Three-helix minibinder variants against methylmalonyl-CoA mutase

The target is methylmalonyl-CoA mutase from the Terrabacteria group, a B12-dependent enzyme that interconverts methylmalonyl-CoA and succinyl-CoA; the chain used here may be only one domain of it. Every structure and every outcome described below is computed, none of it is measured, and nothing here should be taken as experimental evidence of binding.

Target sequence: MNKRIKVVMAKLGLDIHWRGAVAVSRLLRDAGMEVVYLGNQFPEAIVSAAIQEGADVVGLSTLGGNHLTLGPKVVRLLRDQGMDDVMVLMGGVIPPDDFPALKKAGITEVFGPETTIEEIVNCIHDGIKLRESVS

The binder is a 65-residue minibinder, three helices joined by short loops.

Starting design: GFSEEDIREFRRIMREYQRRMEELAREFGKDFNHPEFRRRSDALLEELQRRFDARPVLRRLWQLQ

Backbone model:
């Protein structure tokens, strides 16, 4: 495999867990992925960056109810730009009761606080394999 | 550095925005594709962005979080 998986990582809100999106970004880089960490961005800026980078994955770290709107808006904006095959992943403080609504809105996978980095890496690899087998 | 007052104001604005978004999501039963939900949630995000654009110190706090 000669092309590295490209991930854009962003957050929206008061994510005070200093290990959150930055830590995940570092661990994904250790797994061989190319990761662009944007910090706190509004959805339009996240999608612009994903287009510029040719991202395979957009990872969103959210807190305090922003998961209810941030993720679905990012998915909608990506689809508006014809980037339907980009995986949108979400993590942070997200009540499990909200997972079905997020997935119905087009979020590929939602991760809880117990999720390991290996689970995230495997999810990304499996999603890329599935994308390649369908195209 | 950031003053304590600036940090408190930043947190207040973020908590209020989060509260309003939670209320809006409940109002529409988490139907995130509903056109009126889209319109009203977009308006709340734009208001937040305008508040940060109007107060550069708060914009800088946002970027460092």
């Amino acid at each position: 495999m000669n092309k590295r998986i490209k991930v854009v990582m962003a957050k929206l809100g008061l994510d005070i867990h200093w290990r959150g999106a930055v830590a995940v970004s570092r661990l994904l880089r250790d797994a061989g992925m190319e990761v662009v960490y944007l910090g706190n961005q509004f959805p339009e800026a996240i999608v612009s960056a994903a287009i510029q980078e040719g991202a395979d994955v957009v990872g969103l770290s959210t807190l305090g109810g922003n998961h209810l709107t941030l993720g679905p808006k990012v998915v909608r904006l990506l689809r508006d730009q014809g980037m339907d095959d980009v995986m949108v992943l979400m993590g942070g403080v997200i009540p499990p009761d909200d997972f079905p609504a997020l997935k119905k809105a087009g979020i590929t996978e939602v991760f809880g606080p117990e999720t390991t980095i290996e689970e995230i890496v495997n999810c990304i690899h499996d999603g890329i394999k599935l994308r390649e087998s369908v195209s | 550095g950031f003053s304590e007052e600036d940090i408190r104001e930043f947190r207040r604005i973020m908590r209020e925005y989060q509260r309003r978004m939670e209320e809006l999501a409940r109002e529409f039963g988490k139907d995130f594709n509903h056109p009126e939900f889209r319109r009203r949630s977009d308006a709340l995000l734009e208001e937040l962005q305008r508040r940060f654009d109007a107060r550069p110190v708060l914009r800088r706090l946002w970027q460092l979080q």

The model does not settle on a trustworthy placement for this starting design, so none of its residues can be assigned a partner on the target. It is rich in charge, with many arginines and glutamates along its helices, and it carries scattered aromatic and aliphatic residues that could serve either its own core or a contact surface. It is the first current lead, and each variant is compared with whichever design holds that place at the time.

The first variant carries two swaps, E22K on helix 1 and R59F on helix 3. With no reliable pose, neither old residue has a known contact. The pair is a better predicted binder than the start, and both swaps carry forward. The binder now has a readable pose, in which K22 lightly touches the target's G64 and F59 lightly touches its Q41. One swap reverses a charge and the other trades a charge for an aromatic ring, but contacts this light do not explain the gain, and the two effects cannot be separated.

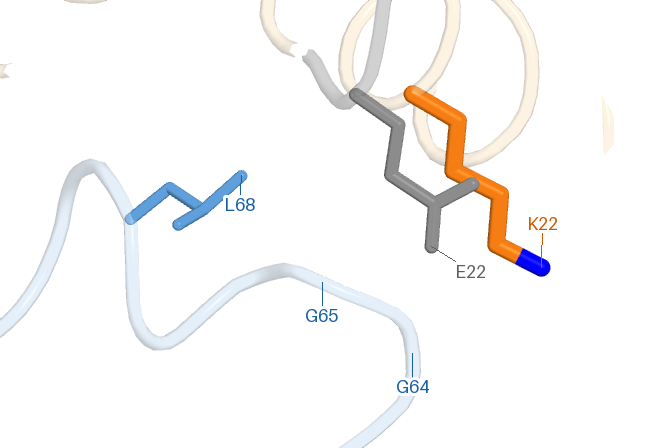
Close-up of E22K, with the old side chain gray, the new one orange and target residues G64, G65 and L68 blue. Here and below, any dashes link polar atoms that lie close in one sampled model; a bond that most other predictions lack is treated as absent in the text.

Next come E46D on helix 2 and Q65N in the loop at the end of the chain. In the current lead, E46 sits near the target's E44, an uncomfortable pairing of like charges, while Q65 makes a backbone hydrogen bond to K11 and rests against L14. This variant is a poorer predicted binder, so the lead is unchanged. D46 remains near E44 but gains a salt bridge with K73, and N65 keeps both of its predecessor's contacts. Elsewhere S41 picks up T69 and L45 loses F42. That lost nonpolar contact may matter, though the contacts as a whole do not clearly account for the result.

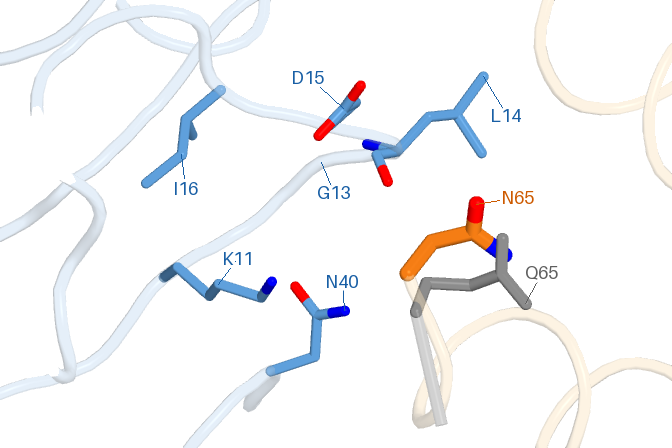
Close-up of Q65N, with target residues K11, G13, L14, D15, I16 and N40.

Four swaps arrive together in the following variant: F32L in the loop after helix 1, and F37L, E46H and L48F on helix 2. F32 lies against L68, A101 and L102 of the target, F37 against L68, and L48 against F42, while E46 is the residue close to E44. Together they make a poorer predicted binder, and none is kept. The model no longer places the binder reliably, so there are no new contacts to compare, and nothing shows which of the four is responsible.

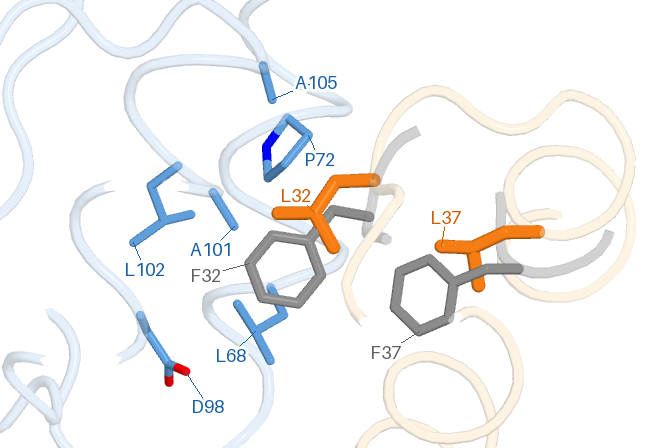
Close-up of F32L and F37L, with target residues L68, P72, D98, A101, L102 and A105.

F32L returns, now paired with Q49E on helix 2. F32 has the same three nonpolar partners as before, and Q49 lies against F42. The pair is a far poorer predicted binder, the lead stands, and again there is no dependable pose. One plausible contributor is the new negative charge at 49, which would sit against nonpolar F42 in a region where the target already presents E44.

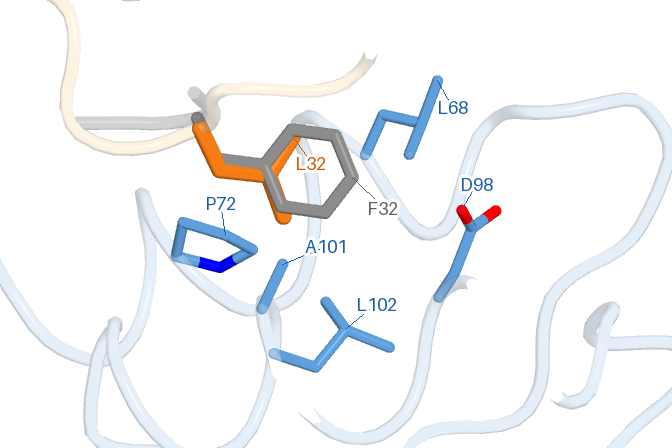
Close-up of F32L, the variant laid onto the earlier design's pose, with target residues L68, P72, D98, A101 and L102.

Q49E also appears with Q65N. Here Q49 again covers F42, and Q65 holds its backbone hydrogen bond to K11 and its contact with L14. This too is a far poorer predicted binder, with no trustworthy placement, and neither swap is adopted. Since N65 kept its contacts when paired with E46D, the charge at 49 is the likelier problem, though this pair alone cannot prove it.

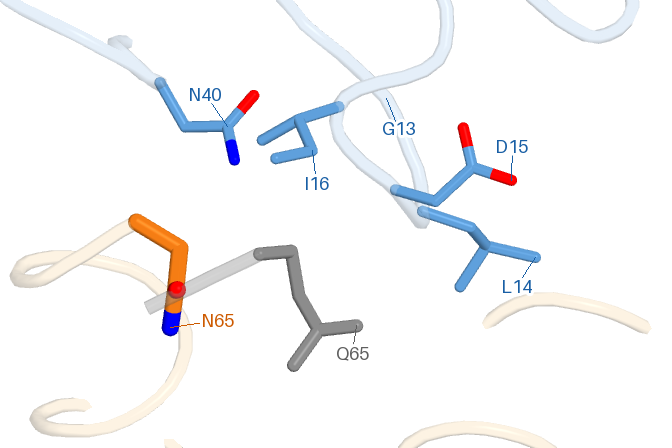
Close-up of Q65N, the variant laid onto the earlier design's pose, with target residues G13, L14, D15, I16 and N40.

M21S is a single swap on helix 1, where M21 lies against the target's T69. The variant is a better predicted binder, and S21 becomes part of the current lead. S21 itself makes only light contact with G65, L68 and T69. Around it, Y17 exchanges a hydrogen bond to N66 for one to T69, Q18 settles on G64 and K22 on L68, while Q63 lets go of N40. A likely reading is that the smaller side chain leaves room for its neighbors on helix 1 to meet the target.

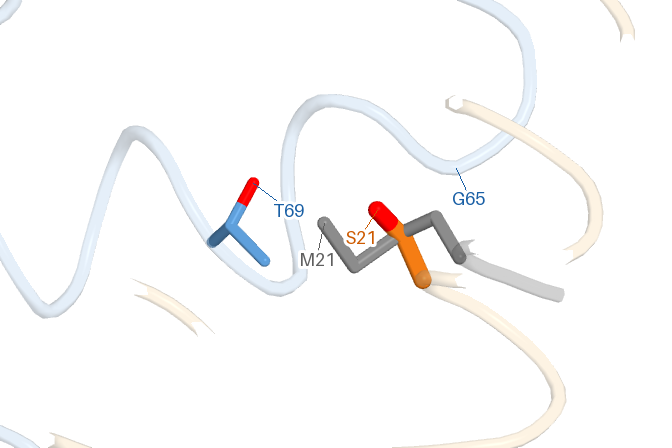
Close-up of M21S, with target residues G65 and T69.

Another variant changes four positions: Y17F on helix 1, F32L in the loop, and F37Y and R38V on helix 2. Y17 hydrogen-bonds to T69; F32 covers L68, P72, A101, L102 and A105; F37 grazes L68; and R38 lies along R76, positive beside positive. The set is a better predicted binder, and all four swaps carry forward. F17 now rests on N66, L32 keeps every partner of F32 except P72, Y37 gains a hydrogen bond to the backbone of L68, and V38 still lies against R76. K22 loses L68 and L45 loses P43. Removing the like charges at 38 probably helps, but the four effects remain bundled.

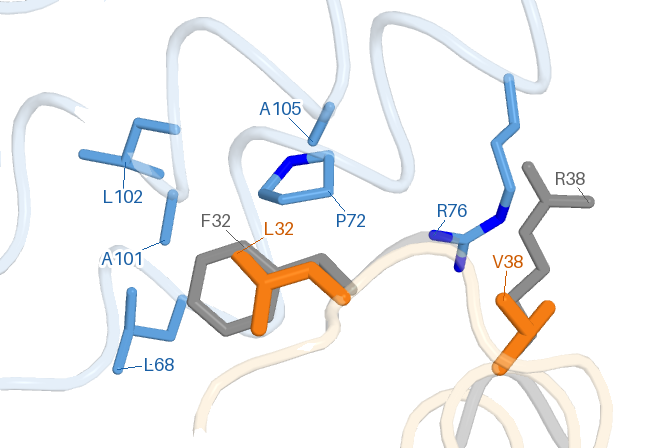
Close-up of F32L and R38V, with target residues L68, P72, R76, A101, L102 and A105.

The next four swaps are F17Y and S21T on helix 1, Q49N on helix 2 and Q63N on helix 3. In the lead, F17 sits on N66, S21 touches T69 lightly, Q49 covers F42, and Q63 hydrogen-bonds to the backbone of N40. The result is a far poorer predicted binder, and the lead does not move. Several contacts actually increase: Y17 keeps N66 and adds a hydrogen bond to T69, T21 sits more fully on T69, N49 stays on F42, L45 regains P43 and W62 reaches G13. Against that, N63 only grazes N40 and D42 loses K73. The shorter side chain at 63, which gives up a hydrogen bond, may be part of the cost.

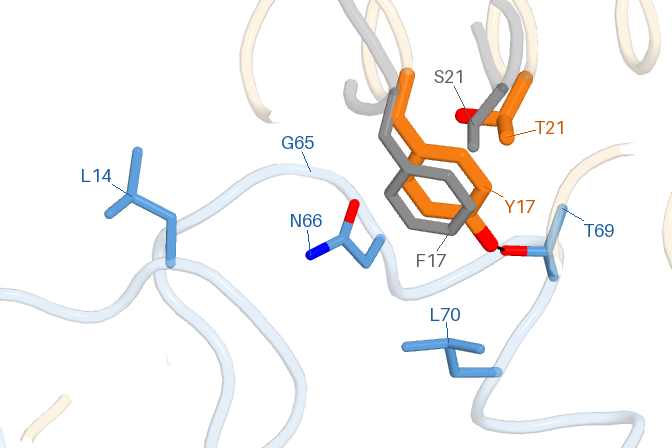
Close-up of F17Y and S21T, with target residues L14, G65, N66, T69 and L70.

K22Y on helix 1 and L32Q in the loop come as a pair. K22 makes only slight contact with G65, whereas L32 sits among L68, A101, L102 and A105. This is a far poorer predicted binder, and neither swap is kept. Y22 does well by its own contacts, covering H67 and L68 and hydrogen-bonding to D98. Q32, however, touches only L68 and P72, F17 leaves N66, and Q18 shifts from G64 to the backbone of L14. The likeliest fault is a polar amide where the target offers a nonpolar surface.

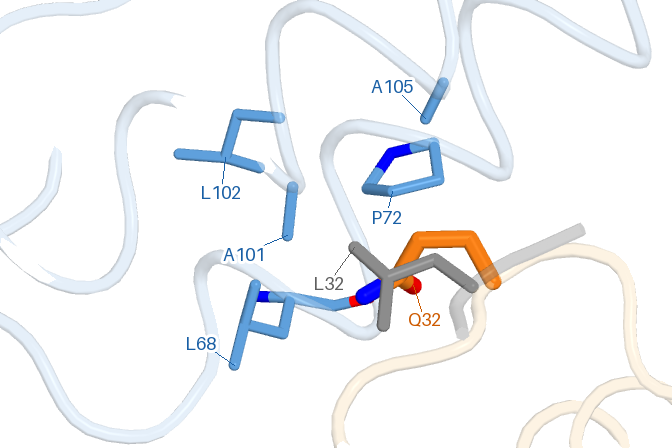
Close-up of L32Q, with target residues L68, P72, A101, L102 and A105.

Q49E is now tried alone, against a lead in which Q49 lies on F42. By itself it gives a poorer predicted binder, and Q49 stays. E49 still covers F42 but now lies close to E44, and F17 loses N66. Repulsion between the two negative charges is the probable reason, which agrees with the earlier variants containing this swap.

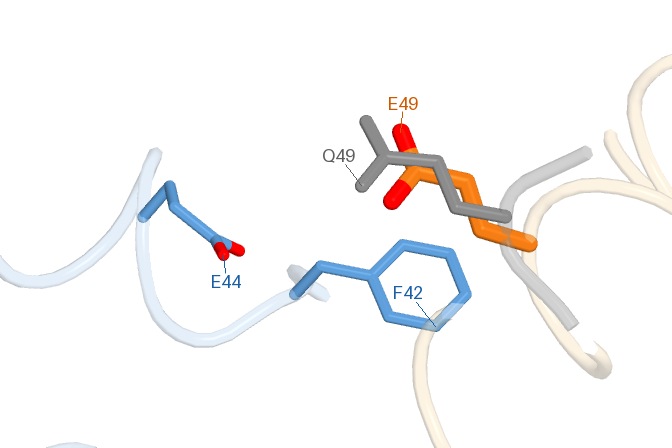
Close-up of Q49E, with target residues F42 and E44.

F17M, also a single swap, replaces the ring that rests on N66. It is a poorer predicted binder, so F17 remains in the lead. M17 only brushes N66, Q18 no longer covers G64, and Q63 loses its hydrogen bond to the backbone of N40. A flexible, non-aromatic chain seems a weaker match for N66 than the flat ring.

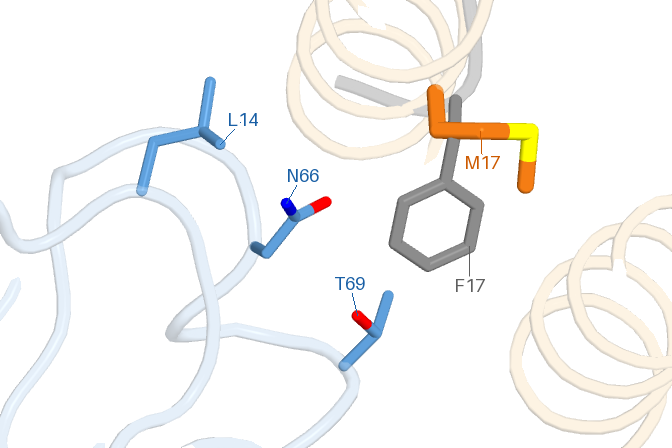
Close-up of F17M, with target residues L14, N66 and T69.

F17M recurs alongside Y37F and L48E on helix 2 and Q65L in the end loop. The old residues contribute contact with N66 (F17), a hydrogen bond to the backbone of L68 (Y37), cover for F42 (L48) and a backbone hydrogen bond to K11 (Q65). The four together are a far poorer predicted binder, and the lead is retained. M17 has no lasting partner, F37 only skims L68 and T69, and E48 remains on F42, while L65 keeps the backbone bond and adds L14 and I16. F17M alone costs less than this, so something else here probably adds to the loss; a charge at 48 against F42 is one candidate.

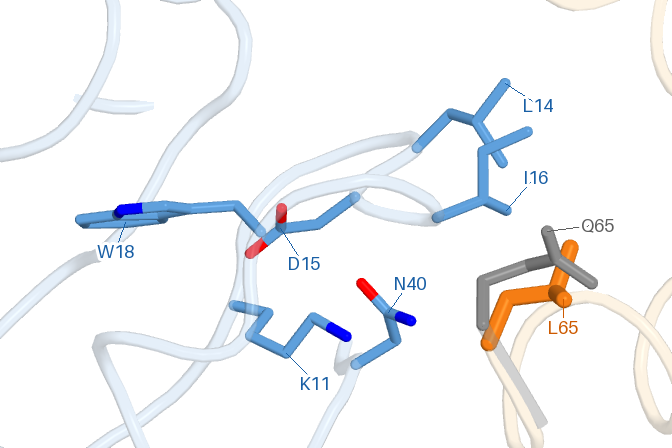
Close-up of Q65L, with target residues K11, L14, D15, I16, W18 and N40.

L64M changes a helix 3 residue that has no steady contact with the target. The variant is about as good a predicted binder as the lead, which is left unchanged. M64 likewise meets nothing on the target, and one nonpolar side chain has replaced another, so a neutral result is unsurprising.

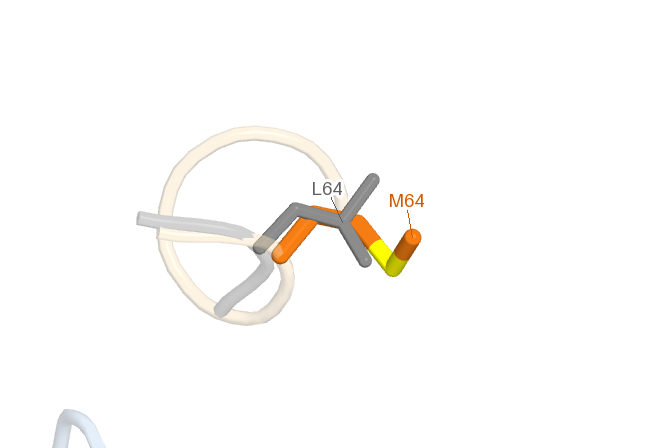
Close-up of L64M, where no target residue is close enough to be drawn.

F17L is joined by V38I on helix 2. F17 rests on N66 and V38 on R76. The pair is a poorer predicted binder, and neither swap enters the lead. L17 barely reaches N66, while I38 holds R76 much as valine does. Loss of the aromatic ring at 17 is the likelier cause, in line with F17M, though I38 is not cleared.

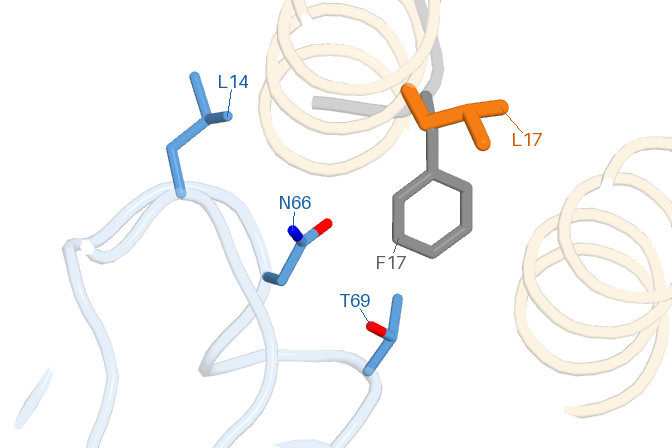
Close-up of F17L, with target residues L14, N66 and T69.

F17L appears again, this time with Q18E, its neighbor on helix 1. Q18 both lies on G64 and hydrogen-bonds to its backbone. Once more the variant is a poorer predicted binder, and the lead keeps F17 and Q18. L17 does rest on N66 here, and E18 covers G64 and G65 but without the hydrogen bond. W62 gains a hydrogen bond to N40 as Q63 loses its own to that residue's backbone. The missing ring and the lost amide bond could each contribute.

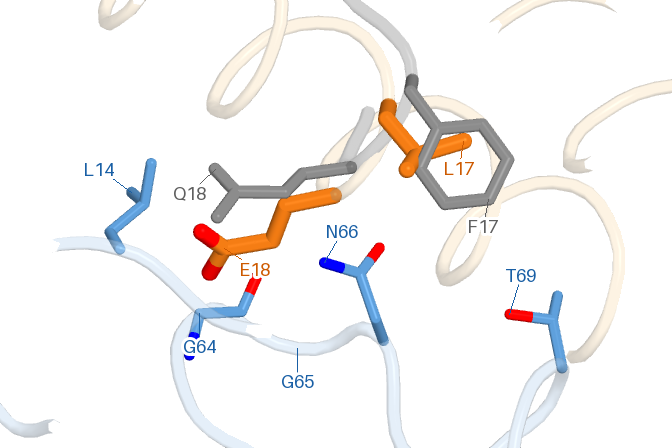
Close-up of Q18E and F17L, with target residues L14, G64, G65, N66 and T69.

F10Y is a single swap on helix 1, at a position with no steady contact with the target. It gives a better predicted binder, and Y10 joins the lead. Y10 touches nothing on the target either; the one change at the interface is that Q63 now also rests on N40. The contacts do not explain the gain.

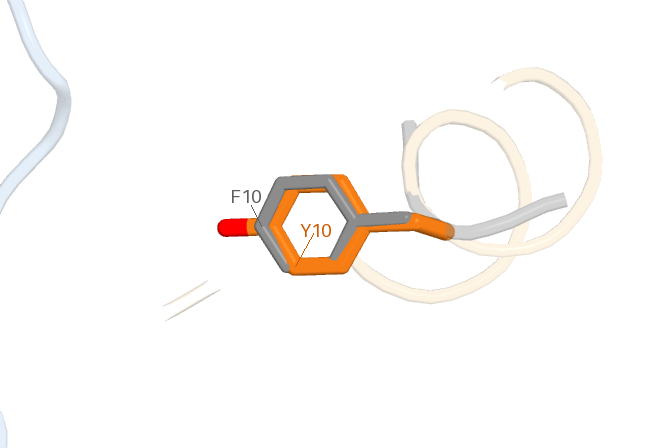
Close-up of F10Y, where no target residue is close enough to be drawn.

Four more positions change at once: S21L on helix 1, D42L and L45M on helix 2, and W62E on helix 3. S21 makes light contact with G65 and T69. D42 forms a salt bridge with R76 and lies against K73, L45 sits on T69, L70 and K73, and W62 covers N40, Q41 and F42 while its backbone hydrogen-bonds to N40. The variant is a far poorer predicted binder, and all four swaps are dropped. No reliable pose survives. Losing the acid that faces two basic residues and the large ring over F42 would plausibly hurt, but the shares cannot be divided.

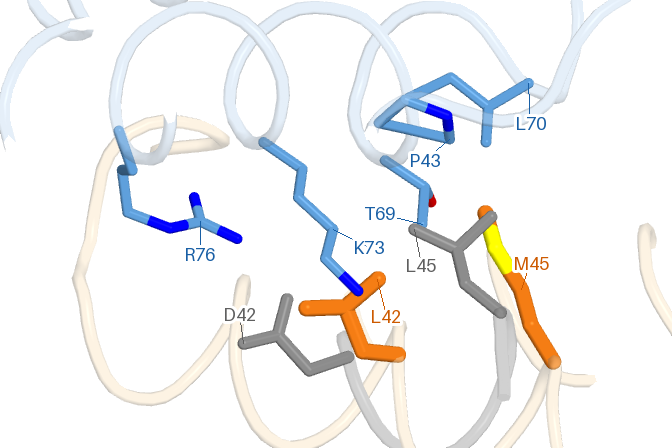
Close-up of L45M and D42L, the variant laid onto the earlier design's pose, with target residues P43, T69, L70, K73 and R76.

L32F in the loop comes with V38T and Q49F on helix 2 and F59M on helix 3. L32 fills the space among L68, A101, L102 and A105, V38 lies on R76, Q49 on F42, and F59 lightly on N40 and Q41. Together they are a far poorer predicted binder, and the lead holds. The model again finds no dependable placement, so there are no new contacts to weigh and no way to single out one swap.

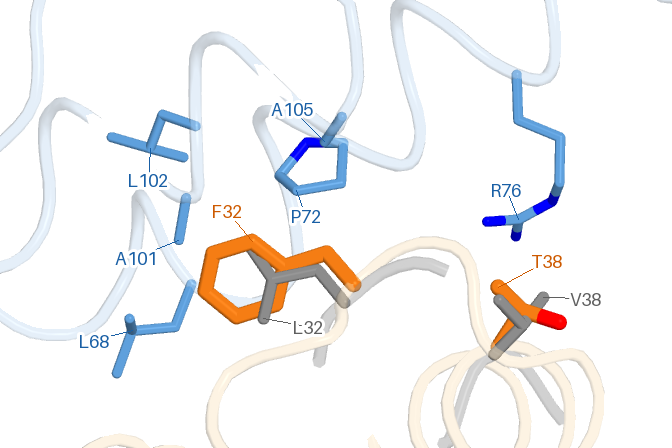
Close-up of L32F and V38T, with target residues L68, P72, R76, A101, L102 and A105.

The best design overall is therefore the lead that took on F10Y. It carries F10Y, Y17F, M21S, E22K, F32L, F37Y, R38V and R59F, and it is a far better predicted binder than the start, with a confident modelled interface.

Final design: GFSEEDIREYRRIMREFQRRSKELAREFGKDLNHPEYVRRSDALLEELQRRFDARPVLFRLWQLQ

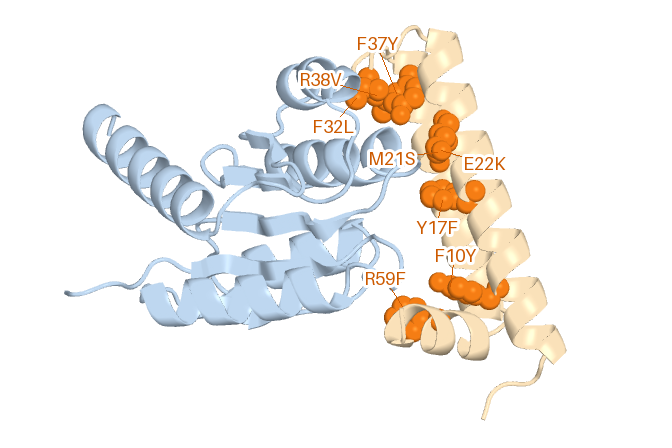
The whole final complex, target pale blue and binder pale orange, with the side chains that differ from the start shown as orange spheres.

What this target wants, as far as the predictions go, is a nonpolar center with matched polar contacts around it. At 32 they favor a nonpolar side chain among L68, A101, L102 and A105; glutamine there went with a large loss, and leucine against phenylalanine was never tested alone. The target's F42 is covered by L48, Q49, F52 and W62. Position 49 should stay free of negative charge because E44 is close, the best supported warning here. Acid at 48 or 62 appeared only in mixed variants that did far worse, so caution there is reasonable but unproven.

The basic pair K73 and R76 favors an acid at 42, and beside R76 an uncharged V38 looks preferable to arginine, though neither point was isolated. K30 adds a salt bridge with D98, and N33 a hydrogen bond to the backbone of K104; neither was varied. On helix 1, the predictions favor phenylalanine at 17 over methionine, and probably over leucine, with tyrosine unresolved. They favor small serine over methionine at 21, while Q18 is best left as an amide that can bond to G64. Y37 and Q63 offer similar hydrogen bonds to the backbones of L68 and N40, and their replacements did badly only in company. At 65 the backbone bond to K11 can form with glutamine, asparagine or leucine, so the side chain's role is unclear. Finally, Y10 helps without touching the target, a reminder that contacts alone do not account for every predicted gain.